The target, a BIG2 domain-containing protein: MFTGSYGKLETNTATVTVNEKTVEVESVELDTITAEVKIGETIDLKATVKPDGATDKKLTWKSSDTELATVTQTGKVKGVSEGEVKITATSSNGKSAEATVTVSKPDTE

The starting design, an 80-residue minibinder: SMSYKDRFKYHENEYKMLFNVFKKRGDKEGMKRVERNMKIFKEDRADFEAKFNPEEDPEDMAAFFAQHEDMLSRLRRRAQ

This is the structural model for those sequences.
Amino acid sequence: MFTGSYGKLETNTATVTVNEKTVEVESVELDTITAEVKIGETIDLKATVKPDGATDKKLTWKSSDTELATVTQTGKVKGVSEGEVKITATSSNGKSAEATVTVSKPDTE
Amino acid sequence: SMSYKDRFKYHENEYKMLFNVFKKRGDKEGMKRVERNMKIFKEDRADFEAKFNPEEDPEDMAAFFAQHEDMLSRLRRRAQ
């Protein structure tokens, strides 16, 4: 530990003191970088925020093509049409992880 | 601005309107896409409300509606 951790600014250089109450997200990880889902079915992608002690672990989810697959804000991916789509989880400070999801037709047999 | 409940209702009403447009036109593919997207919207809403408070989770709410606005806009373009 180094000295200089304190809660007040002493300079005129427009520096903002950040108290240790916040721990920034350093990375986001997904349980897989590739997955498959059938049309009309769902899979869960699980995301982990690092460090485990990060203050704000909120993630938002996005699909690169909603014609192929959608994703809920809890990481549930629904297959819509055949193809490959990227599903991204992003932290409030912009760290992200991405999985490639292949959507396939249901088994005919 | 529009409350989150009004935004949900707006989306449901838009899908109902688009379904009728496609039905009058005889566009069966358009009708199927509306039904599919309505089902996805309703299921996603239920999942969202079970895990989030829209008034206290504005970023999650914004992400929810961004996806569903995109899905709706694609059907609107087909209906033009």
């Amino acid at each position: 530990m180094f000295t200089g951790s304190y809660g007040k600014l002493e300079t005129n250089t427009a520096t903002v003191t950040v108290n240790e109450k916040t721990v920034e997200v350093e990375s986001v990880e997904l349980d897989t970088i590739t997955a498959e889902v059938k049309i009309g079915e769902t899979i869960d992608l699980k995301a982990t925020v690092k460090p485990d002690g990060a203050t704000d672990k909120k993630l938002t989810w996005k699909s690169s093509d909603t014609e192929l697959a959608t994703v809920t804000q809890t990481g549930k991916v629904k297959g819509v049409s055949e193809g490959e789509v990227k599903i991204t989880a992003t932290s409030s400070n912009g760290k992200s992880a991405e999985a490639t999801v292949t959507v396939s037709k249901p088994d005919t047999e | 601005s529009m409350s989150y409940k009004d935004r949900f209702k707006y989306h449901e009403n838009e899908y109902k309107m688009l379904f009728n447009v496609f039905k009058k036109r005889g566009d069966k593919e358009g009708m199927k896409r509306v039904e599919r997207n309505m089902k996805i919207f309703k299921e996603d809403r239920a999942d969202f409300e079970a895990k989030f408070n829209p008034e206290e989770d504005p970023e999650d709410m914004a992400a929810f509606f961004a996806q569903h606005e995109d899905m709706l806009s694609r059907l609107r373009r087909r209906a033009q």

The site was a threonine-rich surface of strands and loops, bordered by charged residues. The binder's second helix lay against target Thr70, Thr72 and Thr74 and formed salt bridges with target Lys76 and Lys78. Its third helix ran from target Thr60 to the loop bearing Thr66, while the connection between the helices reached target Gln73 and Lys58.

All structures and binding effects described here were computed, and none was measured. Each candidate carried one mutation in the binder and was compared with its parent, the best design up to that point.

## Candidate 1: Phe52 to Lys

Mutating Phe52 to Lys left the binder's predicted hold on the target looser than the parent's. From the loop after the second helix, the phenylalanine had rested against target Gln73 and Thr74, whereas lysine found no lasting partner. Neighbouring binder residues also lost packing there. A flat ring probably covered this target loop better than a flexible, charged chain could, and phenylalanine was retained.

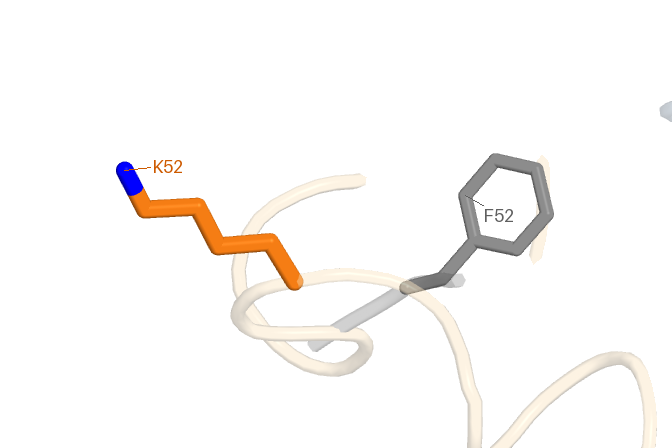
Phe52 to Lys, with the old binder laid onto the new pose, the old side chain gray and the new one orange; target residues, blue elsewhere, are too distant to appear. Dashes in these pictures mark polar contacts in a single prediction; the text counts only contacts that most of the models share.

## Candidate 2: Gly30 to Asn

The binder carrying Gly30 to Asn was predicted to outperform its parent in binding the target. Neither residue made steady contact from this position in the second helix, and some interactions elsewhere disappeared, including the salt bridge from binder Arg33 to target Glu67. The contacts did not explain the gain, although replacing a flexible glycine may have steadied the helix. This candidate became the parent.

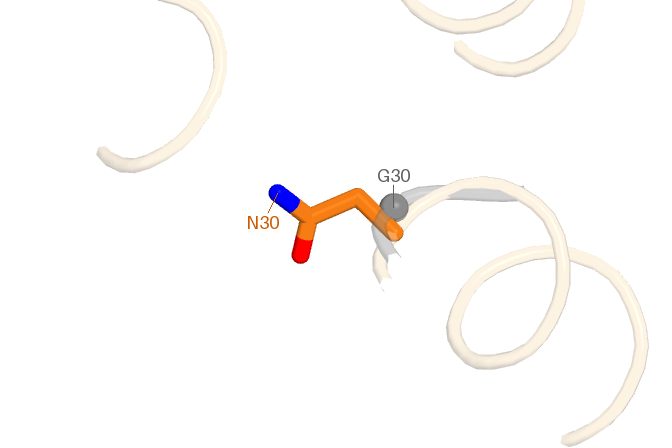
Gly30 to Asn, with no target residue near enough to be drawn.

## Candidate 3: Phe64 to Met

Phe64 to Met was, by prediction, a large regression from the parent and was dropped. The ring, on the third helix, had only grazed target Gln73, and methionine made no persistent contact. Yet binder Asp47 lost its hydrogen bond and packing with target Thr72, and binder Arg36 left target Val80. The phenylalanine may therefore have acted indirectly, bracing the second helix in its binding position.

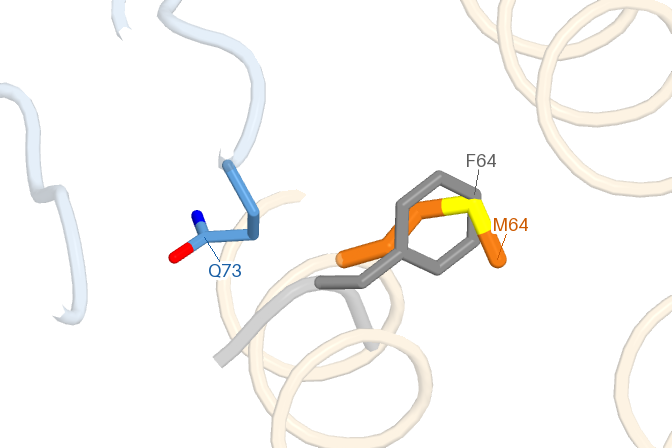
Phe64 to Met beside target Gln73.

## Candidate 4: Gln67 to Asn

After Gln67 to Asn, the modelled binder held the target far more loosely than the parent did. Glutamine had extended from the third helix across target Thr66 and Thr70 to hydrogen-bond with the backbone of Val71. Asparagine, one methylene shorter, bonded instead to the target backbone at Trp61 and Ser63. The amide apparently needed glutamine's reach to occupy its original niche, and the mutation was discarded.

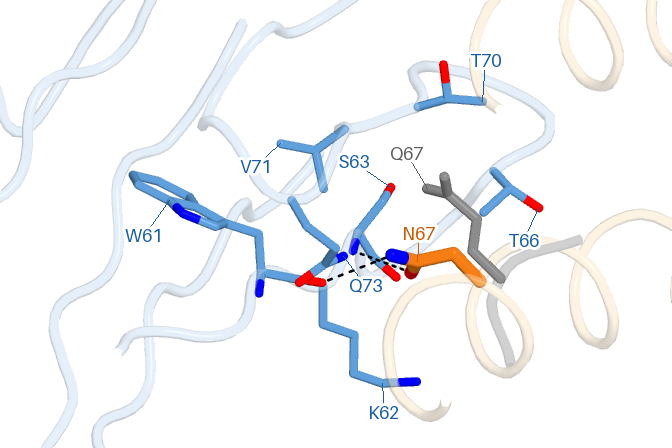
Gln67 to Asn among target Trp61, Ser63, Thr66, Thr70 and Val71.

## Candidate 5: Ile40 to His

Ile40 to His left the predicted hold far looser than the parent's. Isoleucine, on the second helix, had lain against target Thr70 and Lys78, whose methyl group and long hydrocarbon stem can suit a nonpolar partner. With histidine the binder could not be placed reliably, so its new contacts were unknown. A polar ring plausibly fitted this patch poorly, and isoleucine stayed.

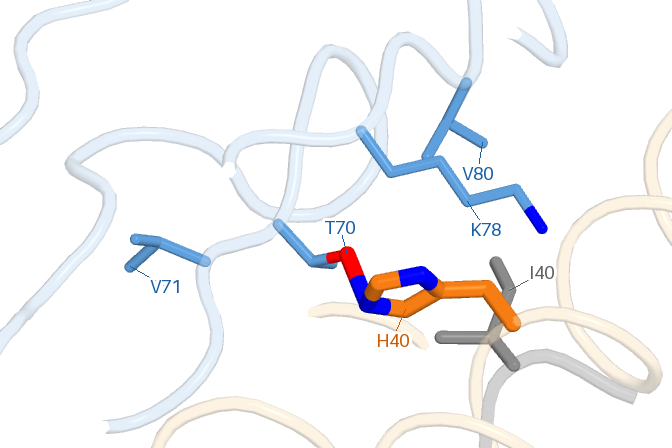
Ile40 to His with target Thr70, Val71, Lys78 and Val80.

## Candidate 6: Gln67 to Leu

Carrying Gln67 to Leu, the binder greatly underperformed its parent in computed binding. No trustworthy arrangement of the complex emerged. Leucine offered nonpolar bulk, but its side chain could not reproduce glutamine's hydrogen bond to the backbone of target Val71. Together with the asparagine result, this suggested that both length and polarity mattered, and glutamine was kept.

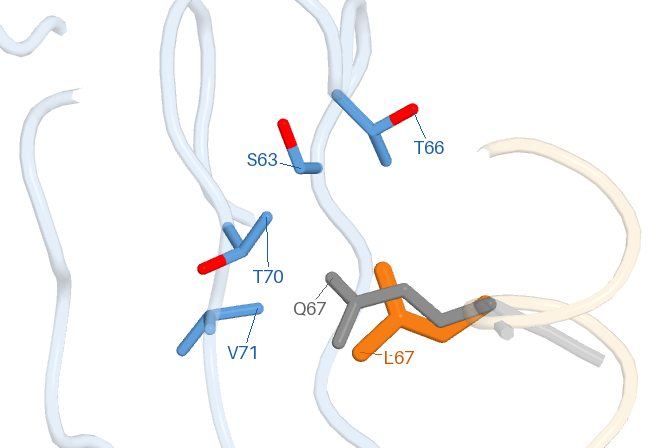
Gln67 to Leu with target Ser63, Thr66, Thr70 and Val71.

## Candidate 7: Lys51 to His

Lys51 to His was a predicted improvement on the parent and was carried forward. At the end of the second helix, both side chains leaned on target Thr74. The new contact lay in the following binder loop, where the backbone of Glu56 gained a hydrogen bond to target Lys58. The compact, largely neutral ring may have helped that loop settle against a lysine-bearing surface.

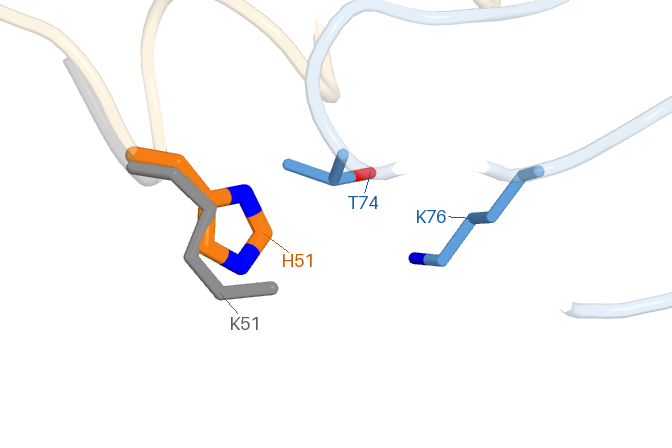
Lys51 to His beside target Thr74 and Lys76.

## Candidate 8: Ala63 to Asp

After Ala63 to Asp, the binder was expected to hold on far more loosely than the parent. Alanine, on the third helix, had sat against target Thr60. Aspartate added a hydrogen bond to that residue, a salt bridge to target Lys58 and packing with Gln73, but binder Glu56 and Asp57 both lost their links to Lys58. The new carboxylate may have drawn the lysine away from the binder loop. The mutation was not kept.

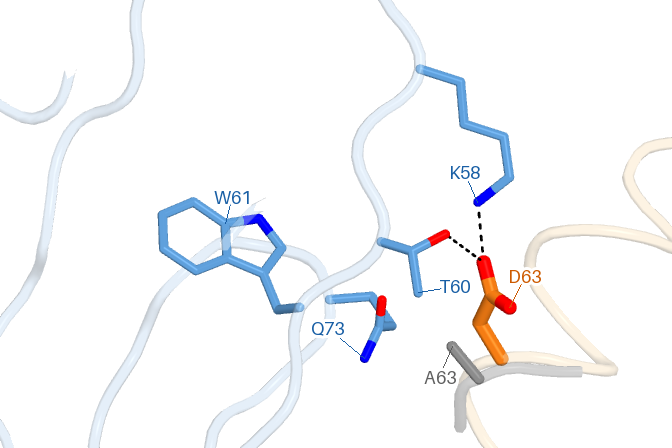
Ala63 to Asp with target Lys58, Thr60, Trp61 and Gln73.

## Candidate 9: Ala63 to Leu

Ala63 to Leu left the modelled grip much looser than the parent's and was set aside. Leucine touched target Gln73 as well as Thr60, yet binder Glu56 and Asp57 again parted from target Lys58, and binder Glu43 lost its salt bridge to target Lys78. Since an uncharged residue also disturbed the loop, excess bulk seemed a likelier common cause than charge.

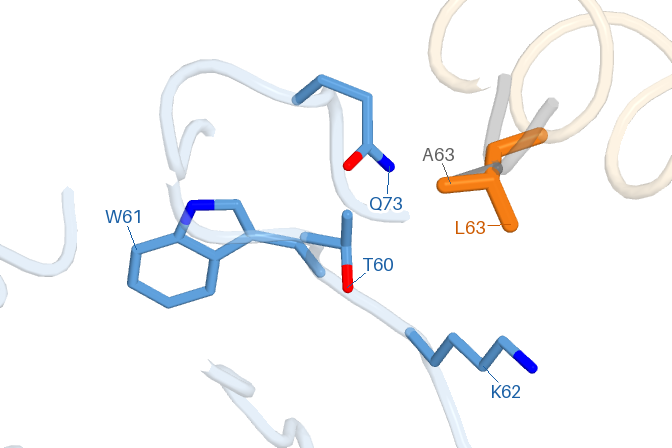
Ala63 to Leu with target Thr60, Trp61, Lys62 and Gln73.

## Candidate 10: Glu56 to Ala

The binder bearing Glu56 to Ala roughly matched its parent in predicted binding. This loop residue bonded to target Lys58 through its backbone, and alanine preserved that hydrogen bond. The acidic side chain thus appeared to contribute little. With no clear gain, the parent stood.

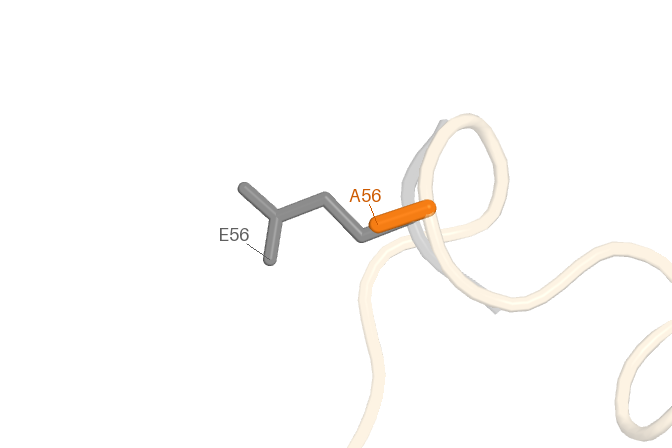
Glu56 to Ala, with no target residue close enough to be shown.

## Candidate 11: Asp57 to Trp

Asp57 to Trp marked a steep regression from the parent in computed binding. The loop aspartate had formed a salt bridge with target Lys58, whereas tryptophan merely lay against the lysine. Binder Asp60 also lost touch with target Gln73. A broad aromatic surface seemed a poor substitute for complementary charge here, and aspartate remained.

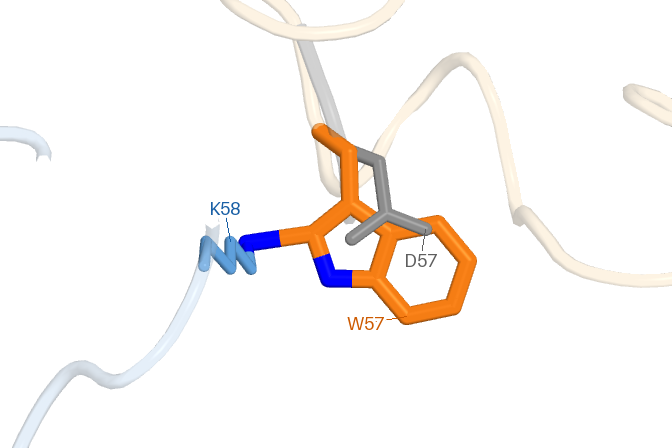
Asp57 to Trp beside target Lys58.

## Candidate 12: Ala63 to Gln

After Ala63 to Gln, the binder was predicted to hold the target more loosely than the parent. Glutamine kept the contact with target Thr60, but the backbone bond from binder Glu56 to target Lys58 vanished, as it had with aspartate and leucine. The salt bridge from binder Asp57 survived this time, perhaps explaining the smaller penalty. Alanine, smaller than all three replacements, was retained.

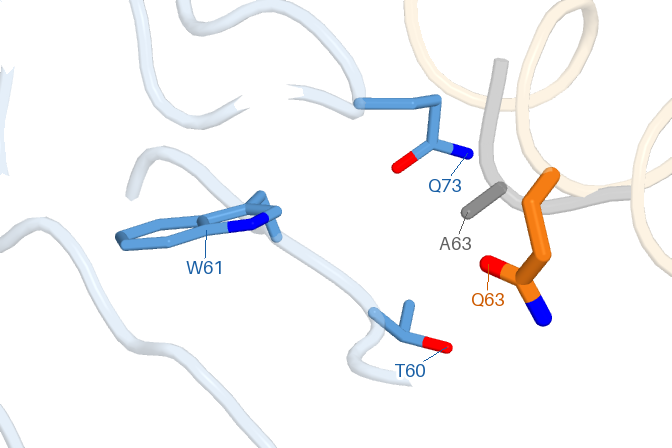
Ala63 to Gln with target Thr60, Trp61 and Gln73.

## Candidate 13: Asp60 to Gln

Asp60 to Gln left the computed hold tighter than the parent's. Early in the third helix, glutamine preserved aspartate's packing against target Gln73 and added a hydrogen bond to the backbone of target Leu59. Binder Glu59 also came to rest on target Ser92. Greater reach and an amide able to donate hydrogen bonds probably suited this stretch of backbone. This candidate became the parent.

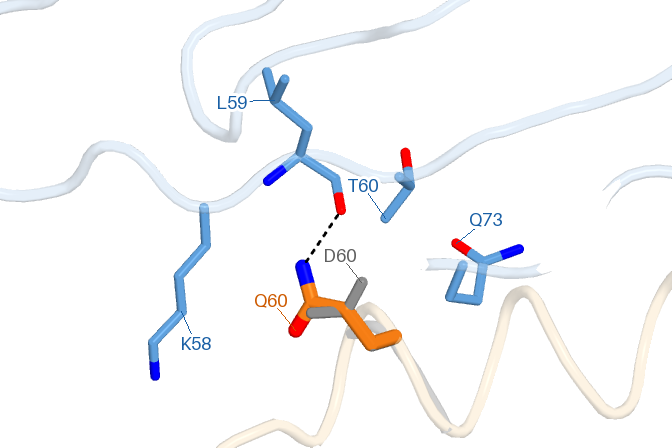
Asp60 to Gln with target Lys58, Leu59, Thr60 and Gln73.

## Candidate 14: Glu56 to Gln

With Glu56 to Gln, the binder approximately matched its parent in modelled affinity. The backbone hydrogen bond to target Lys58 persisted, as it had with alanine, reinforcing the inference that this loop position worked through its main chain. The mutation was not carried forward.

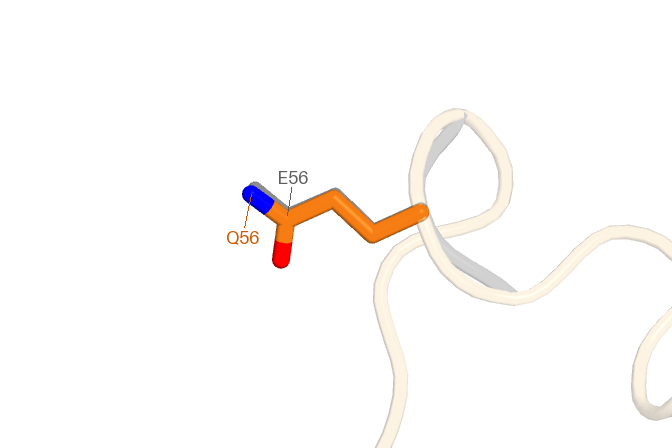
Glu56 to Gln, with no target residue within drawing distance.

## Candidate 15: Asp44 to Gly

Asp44 to Gly brought essentially no predicted change from the parent. Aspartate, in the second helix, had touched target Thr72, and glycine gave up that contact without disturbing others. The contact seemed dispensable, possibly because binder Asp47 still engaged the same threonine. The parent was kept.

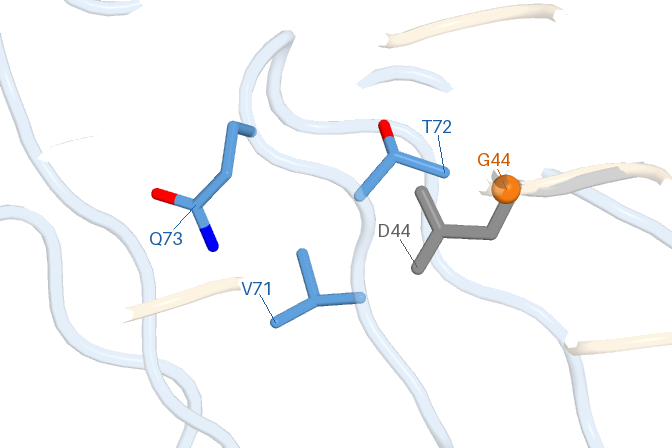
Asp44 to Gly with target Val71, Thr72 and Gln73.

## Candidate 16: Arg74 to Asn

After Arg74 to Asn, the binder was expected to hold on about as tightly as the parent. Late in the third helix, arginine had rested against target Glu67. Asparagine maintained that contact and added a hydrogen bond to target Thr66. At the rim of the site, such a bond may simply have replaced one to water. Arginine stayed.

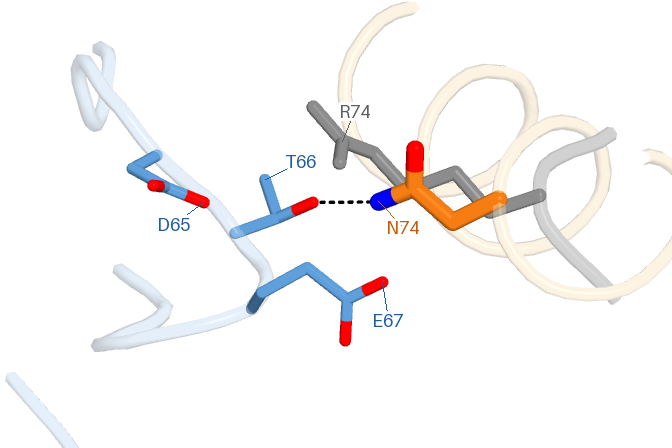
Arg74 to Asn with target Asp65, Thr66 and Glu67.

## Candidate 17: Asp47 to Glu

Asp47 to Glu left the predicted hold much as it was in the parent. From the second helix, aspartate had hydrogen-bonded to target Thr72 and Thr74 and paired with Lys76. Glutamate lost the bond to Thr72 but kept the other interactions and added packing against the lysine. Either acid apparently served, and the mutation was not adopted.

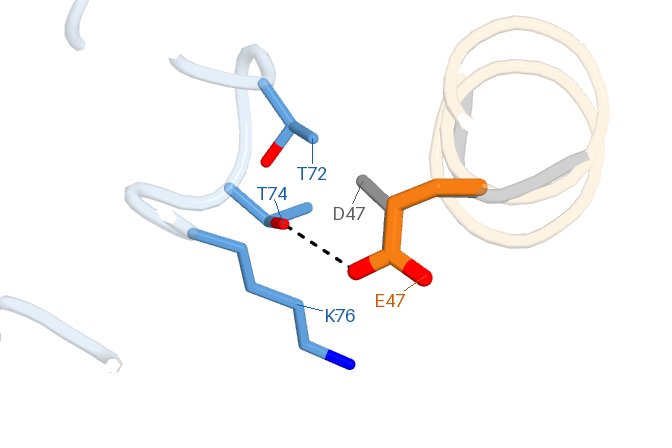
Asp47 to Glu with target Thr72, Thr74 and Lys76.

## The final design and the target's preferences

The best design was candidate 13, which combined Gly30 to Asn, Lys51 to His and Asp60 to Gln. It was predicted to bind far better than the starting design, and its interface was modelled with confidence.

Its sequence: SMSYKDRFKYHENEYKMLFNVFKKRGDKENMKRVERNMKIFKEDRADFEAHFNPEEDPEQMAAFFAQHEDMLSRLRRRAQ

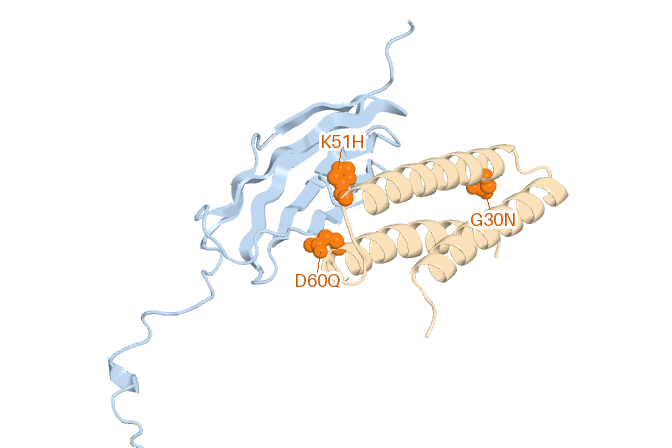
The final complex, with the target pale blue, the binder pale orange and the side chains that differ from the start shown as orange spheres.

The predictions favored a binder that laid nonpolar groups against the target's threonines and reached its backbone with long amides. In the binder, this meant a branched hydrophobic residue at 40, an aromatic ring at 52, and glutamines at 60 and 67. Position 63 did best with a small alanine, and histidine was preferred to lysine at 51. Phe64 and Asn30 were favored despite little or no target contact, perhaps because they supported the binder's own shape.

Around this centre, binder Glu43, Asp47 and Asp57 met target Lys78, Lys76 and Lys58, respectively. Either acid suited position 47, while Glu43 was never varied. Binder positions 44, 56 and 74 tolerated the replacements tried.

The predictions argued against enlarging binder residue 63, shortening Gln67 or removing its amide, placing a polar ring at 40, giving up the rings at 52 and 64, and trading the charge at 57 for bulk. Added local contacts were no guarantee of better predicted binding, particularly when the binder's loop lost its links to target Lys58.